Side-chain swaps in a nanobody against DNA polymerase III subunit chi

The surface this nanobody covered on the gammaproteobacterial DNA polymerase III subunit chi was mostly loops and parts of helices, with a patch of aromatic and aliphatic side chains bordered by acidic ones. All structures and binding outcomes here came from computation, and none from experiment.

Target sequence: MTQIDFYVLDQGNKREAESFACRLLEKAVQTSEVIYVHTASLLQAQQLDALLWTYREDSFLPHALYDEEKEAAIPIRIGFAAPDTDYLENMATNGLLVNLTTETPAFYRAFPRMMEIVFSDPSMQQLARERYRQYREEGHSINTHKIKAKEA

Starting nanobody: QVQLQESGGGLVQAGGSLRLSCAASGRTDDFIQMGWFRQAPGKEREFVTAIYVYDGKTNYADSVKGRFTISRDNAKNTAYLQMNSLKPEDTAVYYCAGARWPESPNPPYKIYWGQGTQVTVSS

The two are predicted to dock like this:
């Protein structure tokens, strides 16, 4: 059973949505969650990796790409493919999956919690509604949060 | 009580070099990373570089790649920033930072900042 939270941005540009995602990661780390961020590509993973150093002037969140330094205890890992089985087993207690893609990650059930971040783009919102229906049909607990651009 | 103390700042001509040090004292055994930030007058503080304690992996801002090198002496709990080929645009107060990721989950992490050291690069 995975708790699913949809964060639906009603306005704002892509940079504001990415900054919102970074702020959610900061809060999750502060609540002792260990985070896997699922991105659509190596390029997107690298862009988020760089953004986390700079999205807020005093940010110093420990993070790395998933395939780097796997033995280090780093709270935020960023990837674009399914993690190893051993990694997924370690996520069962306090793991948080953050989905930045338009598809359901096949491994999402390994996590007790998943965040879906939906940009203010009609095609992205339509794909997110399809994932919402899938999760509801599978019996997951779902919360939806509508986020104004200035709150992001 | 954790304290970070920077040293090594000063005035240098463009093209020159400086080496900054950041000595960490107090309970630092659960630091996960150390790094350097800088703040030029009238600008926001910006990330310069970080080094992870366990494996020595480094990250650099694009503006300093190839010119700056971070290193760490684990035995001394000291991070170093070697700055080469300095430009007037590198003029700033440089701050050392350390991030703690304690085994206890509340609070999960904390960032410690040094007092800063001035680096001035003249043309």
């Amino acid at each position: 059973m995975t708790q699913i939270d949809f964060y639906v941005l009603d306005q704002g540009n892509k940079r504001e949505a990415e900054s919102f995602a970074c702020r959610l990661l900061e809060k999750a780390v502060q609540t002792s969650e260990v985070i896997y961020v699922h991105t659509a590509s190596l390029l997107q993973a690298q862009q988020l990796d760089a953004l986390l150093w700079t999205y807020r002037e005093d940010s110093f969140l420990p993070h790395a790409l998933y395939d780097e330094e796997k033995e280090a205890a780093i709270p935020i890992r960023i990837g674009f493919a399914a993690p190893d089985t051993d990694y997924l087993e370690n996520m069962a207690t306090n793991g948080l999956l953050v989905n930045l893609t338009t598809e359901t990650p096949a491994f999402y059930r390994a996590f007790p919690r998943m965040m879906e971040i939906v940009f203010s783009d009609p095609s992205m919102q339509q794909l997110a509604r399809e994932r919402y229906r899938q999760y509801r049909e599978e019996g997951h607990s779902i919360n939806t949060h509508k986020i104004k651009a200035k709150e992001a | 009580q954790v304290q970070l103390q920077e040293s090594g700042g000063g005035l240098v001509q463009a093209g020159g070099s400086l080496r900054l040090s950041c000595a960490a004292s107090g309970r630092t055994d659960d630091f996960i990373q150390m790094g350097w930030f800088r703040q030029a007058p009238g600008k926001e503080r910006e990330f310069v570089t970080a080094i992870y304690v366990y494996d020595g992996k480094t990250n650099y801002a694009d503006s300093v790649k190839g010119r700056f090198t971070i290193s760490r002496d684990n035995a001394k709990n000291t991070a170093y920033l070697q700055m080469n080929s300095l430009k007037p645009e590198d003029t700033a107060v440089y701050y050392c930072a350390g991030a703690r990721w304690p085994e206890s989950p509340n609070p999960p992490y904390k960032i410690y900042w040094g007092q800063g050291t001035q680096v001035t690069v003249s043309s």

Numbering is sequential along each chain and follows no antibody scheme. At the start, binder Gln33, Phe37, Ala50, Ala97, Ala99 and Ile111 surrounded target Phe60, while binder Phe47, Ala50 and Asn59 lay against target Trp53. Each mutant was built from and compared with the reference, meaning the best design so far, and its swaps were carried forward only if it became the new reference.

1. Q33I made predicted binding weaker. In CDR1, binder Gln33 had hydrogen-bonded to the backbone of target Phe60. Isoleucine stayed against target Phe60 and Pro62 and added Trp53, but its side chain cannot form hydrogen bonds, and in this setting the extra packing apparently did not cover the loss.

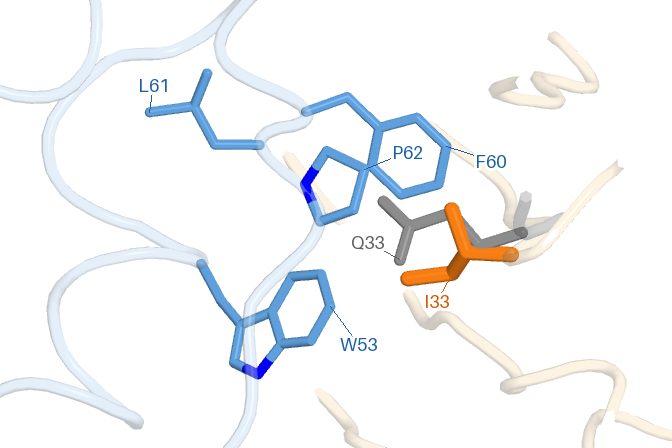
Q33I is shown with the old side chain in gray, the new one in orange, and target Trp53, Phe60, Leu61 and Pro62 in blue. These views use one predicted model apiece and draw its polar contacts as dashes; a bond that most other predictions lack is treated as absent in the text.

2. G35D + A50K + G98S + P108D was predicted to be severely damaging. The mutant could not be placed reliably on the target, so its contacts were unknown. Binder Gly35, Ala50 and Gly98 had all been near target Phe60, and larger polar or charged groups plausibly crowded that ring, though no single swap could be blamed.

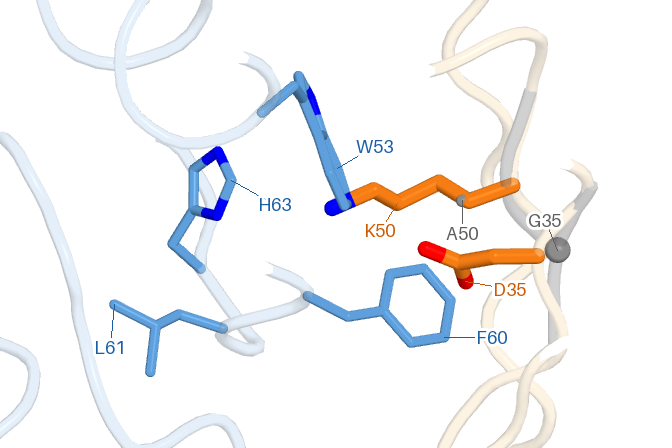
A50K and G35D are laid onto the earlier design's pose, beside target Trp53, Phe60, Leu61 and His63.

3. Y52W had a strongly negative predicted effect. Binder Tyr52 in CDR2 had hydrogen-bonded to the backbone of target His63. Tryptophan touched target Pro62, His63 and Ile74 without making that bond. Binder Gln33 also lost its hydrogen bond, and binder Arg45 its salt bridge to target Asp58, suggesting that the larger ring disturbed the wider fit.

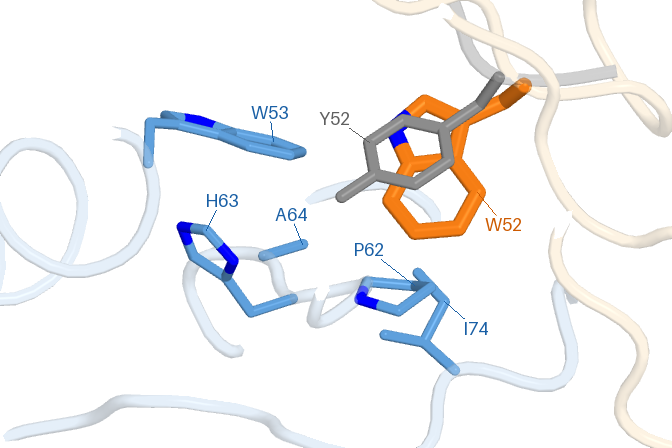
Y52W is shown with target Pro62, His63 and Ile74.

4. With Q33Y + M34S + Y52D + N106T, predicted binding was weaker. Binder Tyr33 bonded to the target backbone at His63 instead of Phe60, while binder Asp52 gave up the His63 bond and only grazed target Ile74. Binder positions 34 and 106 had little or no contact either way. Ending up one backbone bond short, and without the binder Arg45 salt bridge, may have been the cost.

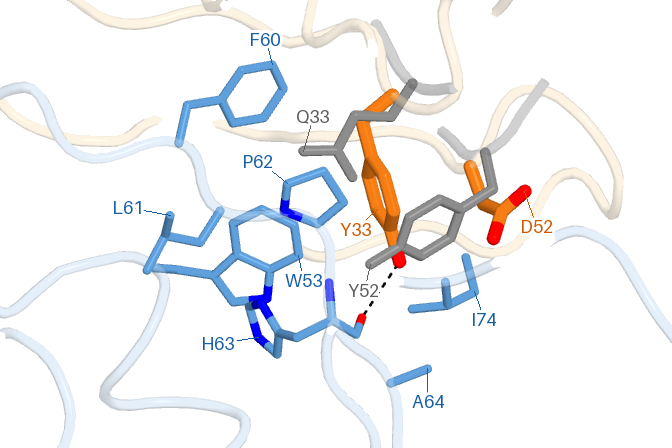
Q33Y and Y52D appear with target Trp53, Phe60, His63 and Ile74.

5. Y52N + D55E + G98D + I111L was predicted to be tolerated, with no real gain, so the reference stood. Binder Asp55 had sat near the like charge of target Glu69, whereas Glu55 formed a salt bridge with target Lys70. That perhaps offset the backbone bond lost at binder position 52. Binder Leu111 kept the contact with target Phe60, which binder Asp98 only brushed.

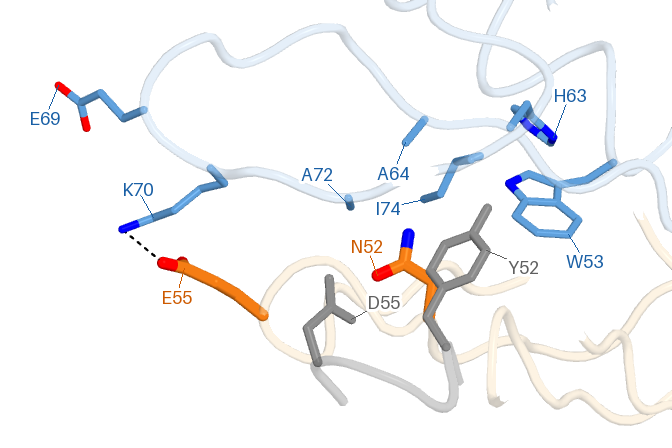
Y52N and D55E are drawn with target His63, Glu69, Lys70 and Ile74.

6. I32F + P108K was predicted to be damaging. Binder Ile32 in CDR1 had spanned target Pro62 and Ile74, but phenylalanine kept only Pro62, perhaps because a flat ring fitted less well than a branched chain. Binder position 108 remained marginal, and the binder Arg45 salt bridge disappeared.

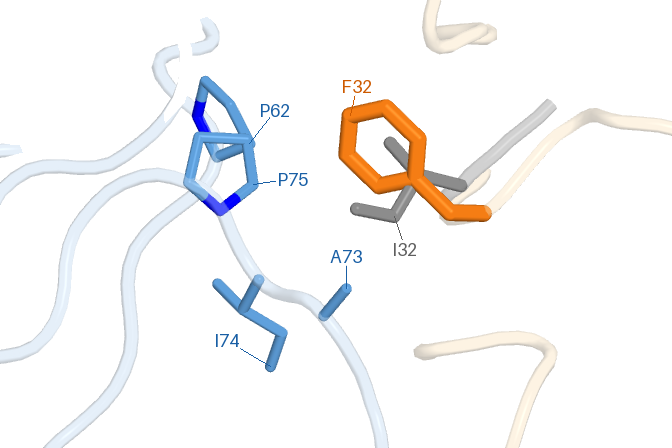
I32F is shown beside target Pro62, Ala73, Ile74 and Pro75.

7. Y52H + A99T made predicted binding stronger, and this mutant became the reference. Binder His52 preserved the bond to the target His63 backbone and rested on target Ala64. In CDR3, Thr99 replaced a nonpolar contact with target Phe60 by a hydrogen bond to its backbone, and also touched target Pro62. Adding one backbone bond while keeping the other probably helped, although neither swap was tested alone.

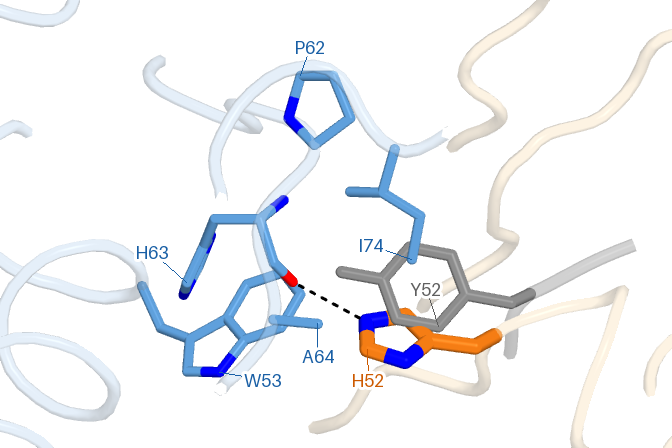
Y52H appears with target Trp53, His63, Ala64 and Ile74.

8. The predicted effect of W101R was positive, and the swap was carried forward. In the reference, binder Trp101 in CDR3 had touched target Ala73 and Pro75 and bonded to the Ala73 backbone. Arginine kept only the Ala73 packing, while binder Tyr54 gained a hydrogen bond to target Arg77. The local contacts did not explain the gain, though a positive charge may have suited this acidic surface.

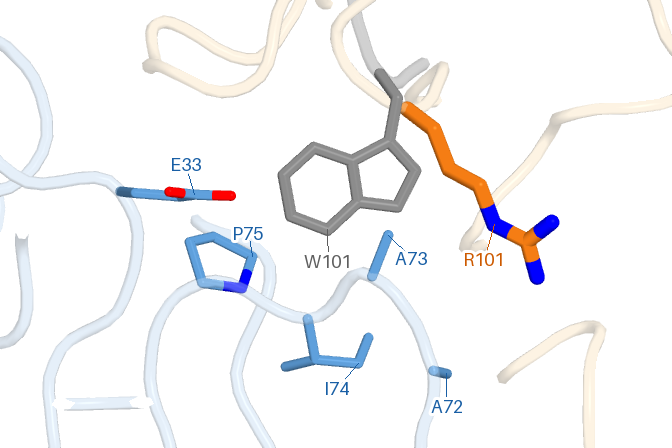
W101R is drawn with target Glu33, Ala73 and Pro75.

9. I32L + H52N + N106K + Y109V weakened predicted binding. Binder Asn52 lacked the bond to the target His63 backbone, binder Val109 no longer reached target Leu61, and binder Tyr54 lost its bond to target Arg77. These losses seemingly outweighed new contacts, including binder Leu32 with target Pro62 and Pro75, and binder Lys106 with target Glu33.

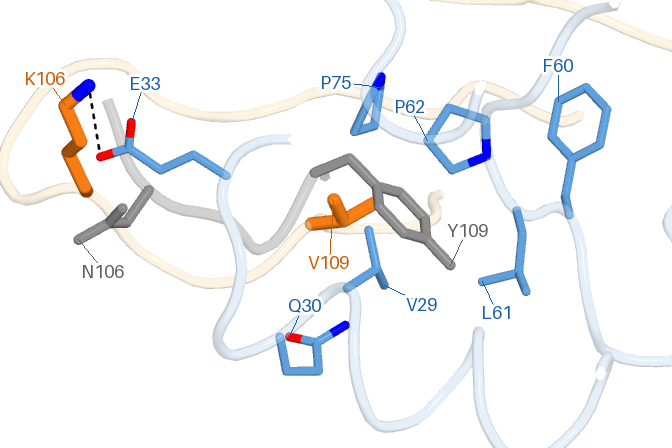
Y109V and N106K are shown with target Val29, Glu33, Leu61 and Pro62.

10. For Q33I + Y109L, predicted binding was much weaker. Binder Ile33 lost both the bond to the target Phe60 backbone and the contact with target Trp53. Binder Leu109 held target Val29 and Pro62 but not Leu61. Binder Ala50 also came off target Phe60, and binder Tyr54 lost its hydrogen bond. A new salt bridge from binder Lys57 to target Glu68 apparently could not compensate.

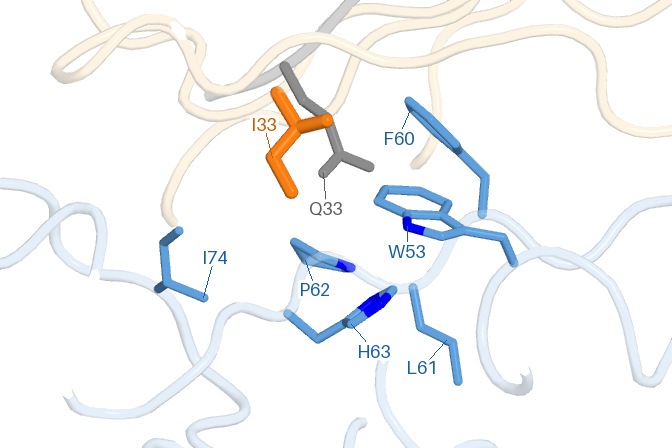
Q33I appears among target Trp53, Phe60, Pro62 and Ile74.

11. I111Y left predicted binding about the same and was not kept. Binder Ile111 in CDR3 had rested on target Phe60. Tyrosine kept that contact, added target Ser59 and Leu61, and hydrogen-bonded to target Glu26 and Gln30. However, the nanobody shifted, taking binder Ile32 off target Ile74 and bringing binder Asp55 near target Glu71, which may have cancelled the gains.

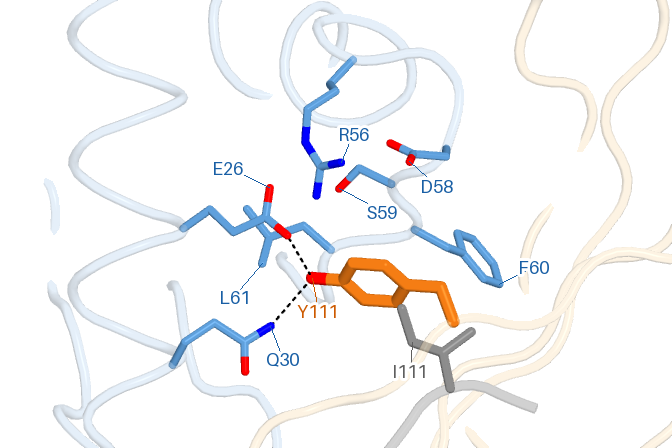
I111Y is drawn with target Glu26, Gln30, Ser59, Phe60 and Leu61.

12. A50G + Y54H + Y109S + I111T had a large negative predicted effect. Binder Gly50 left target Phe60 and scarcely reached Trp53, and binder Ser109 retained only target Pro62. Binder His54 exchanged target Ile74 and Arg77 for Glu69, while binder Thr111 still met target Phe60. All four side chains shrank, so lost hydrophobic packing was a likely cause.

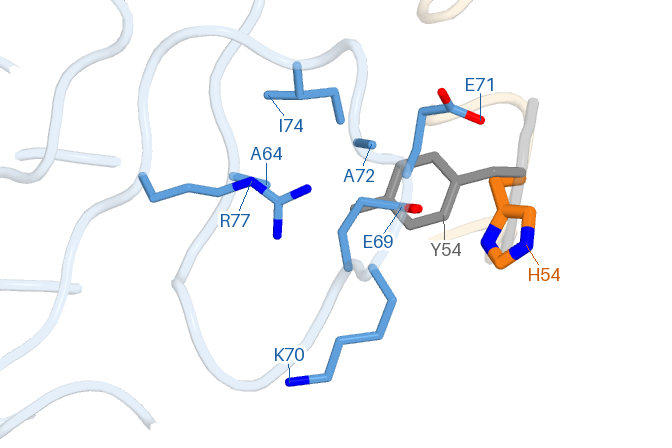
Y54H is shown with target Glu69, Ile74 and Arg77.

13. I32E + Y54I was predicted to be highly damaging. Binder Glu32 touched target Pro62 in place of Ala73 and Ile74, and binder Ile54 lost the tyrosine's contacts with target Ile74 and Arg77. A carboxylate is costly to strip of water against a nonpolar surface, which may have compounded the loss at binder position 54.

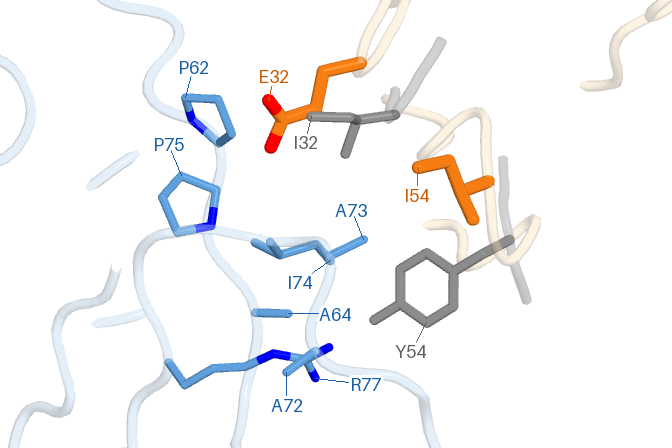
Y54I and I32E appear with target Pro62, Ala73, Ile74 and Arg77.

14. Q33I + Y54K + D55S + Y109L was predicted to be advantageous and became the reference. Binder Lys54 lay against target Glu71, and binder Ser55 hydrogen-bonded to target Glu69, where the aspartate had lacked a steady partner. Binder Ile33 kept target Trp53 this time, and binder Leu109 added target Pro75 and a backbone hydrogen bond to target Gln30. Only Y54K + D55S separated this from mutant 10, so that pair made the difference, probably by matching CDR2's charge to the acidic loop.

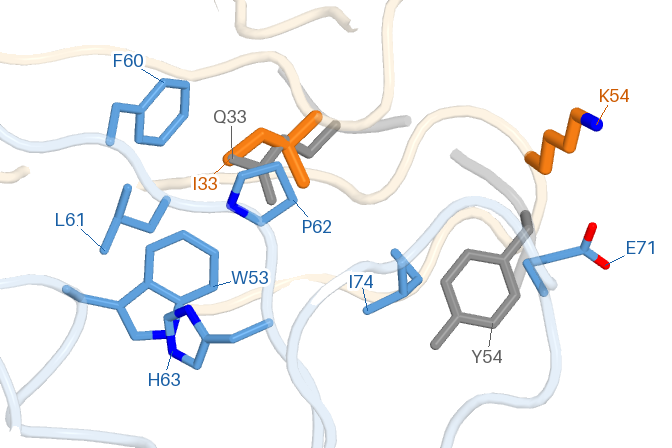
Q33I and Y54K are drawn with target Trp53, Phe60, Pro62 and Glu71.

15. A97D + N106Y made predicted binding far weaker. Binder Asp97 put a charge against target Phe60 where alanine had offered a methyl group, and binder Tyr106 merely skimmed target Ser32, Thr93 and Asn94. The nanobody moved, losing contacts with target Glu57, Pro62 and Ile74. The aspartate was the likelier cause, though it was not tested alone.

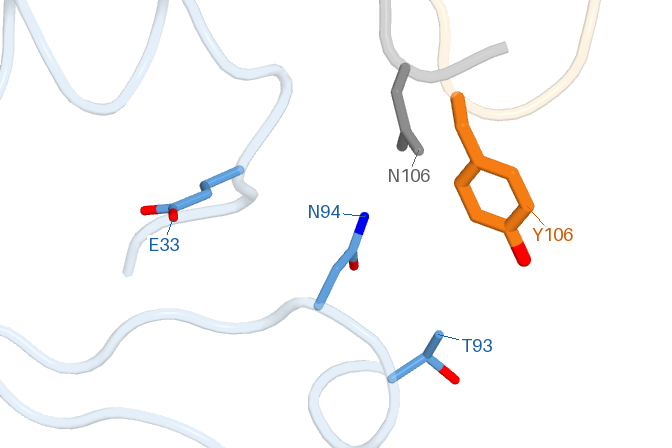
N106Y is shown near target Glu33, Thr93 and Asn94.

The best design overall was mutant 14, which carried Q33I + Y52H + Y54K + D55S + A99T + W101R + Y109L. Its predicted binding was far stronger than the starting nanobody's, and its interface was modelled with confidence.

Final sequence: QVQLQESGGGLVQAGGSLRLSCAASGRTDDFIIMGWFRQAPGKEREFVTAIHVKSGKTNYADSVKGRFTISRDNAKNTAYLQMNSLKPEDTAVYYCAGTRRPESPNPPLKIYWGQGTQVTVSS

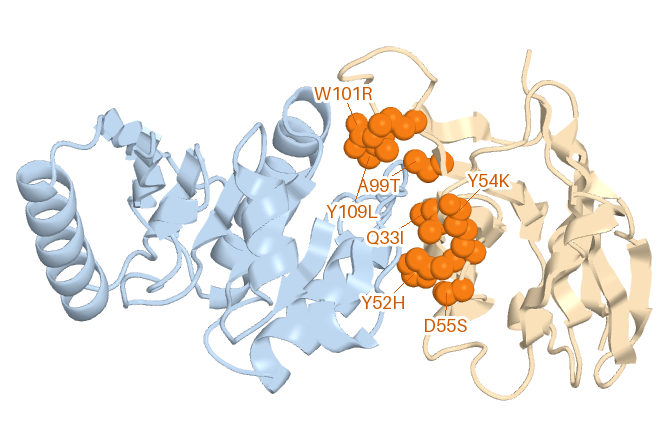
The whole final complex is shown with the target in pale blue, the binder in pale orange, and side chains that differ from the start as orange spheres.

For this target, the predictions favored an uncharged, largely hydrophobic cradle around target Trp53, Phe60 and Pro62. On the binder, that meant aromatic Phe37 and Phe47, small Ala50 and Ala97, and aliphatic Ile32 and Ile111. Binder Ile33 and Leu109 also sat there, but their value was unproven, since they appeared in an improved mutant only alongside Lys54 and Ser55.

The predictions also favored compact polar side chains that reached the target's backbone: binder His52 to target His63, and binder Thr99 to target Phe60. At the acidic rim they favored positive or neutral polar groups, namely binder Lys54 and Ser55 facing target Glu71 and Glu69, and binder Arg101, which ended up bonded to the backbone of target Glu33.

The things to avoid, judged mostly from combined swaps, were charges at binder positions 32, 50 and 97, a bulky tryptophan at 52, and shrinking several packing side chains at once.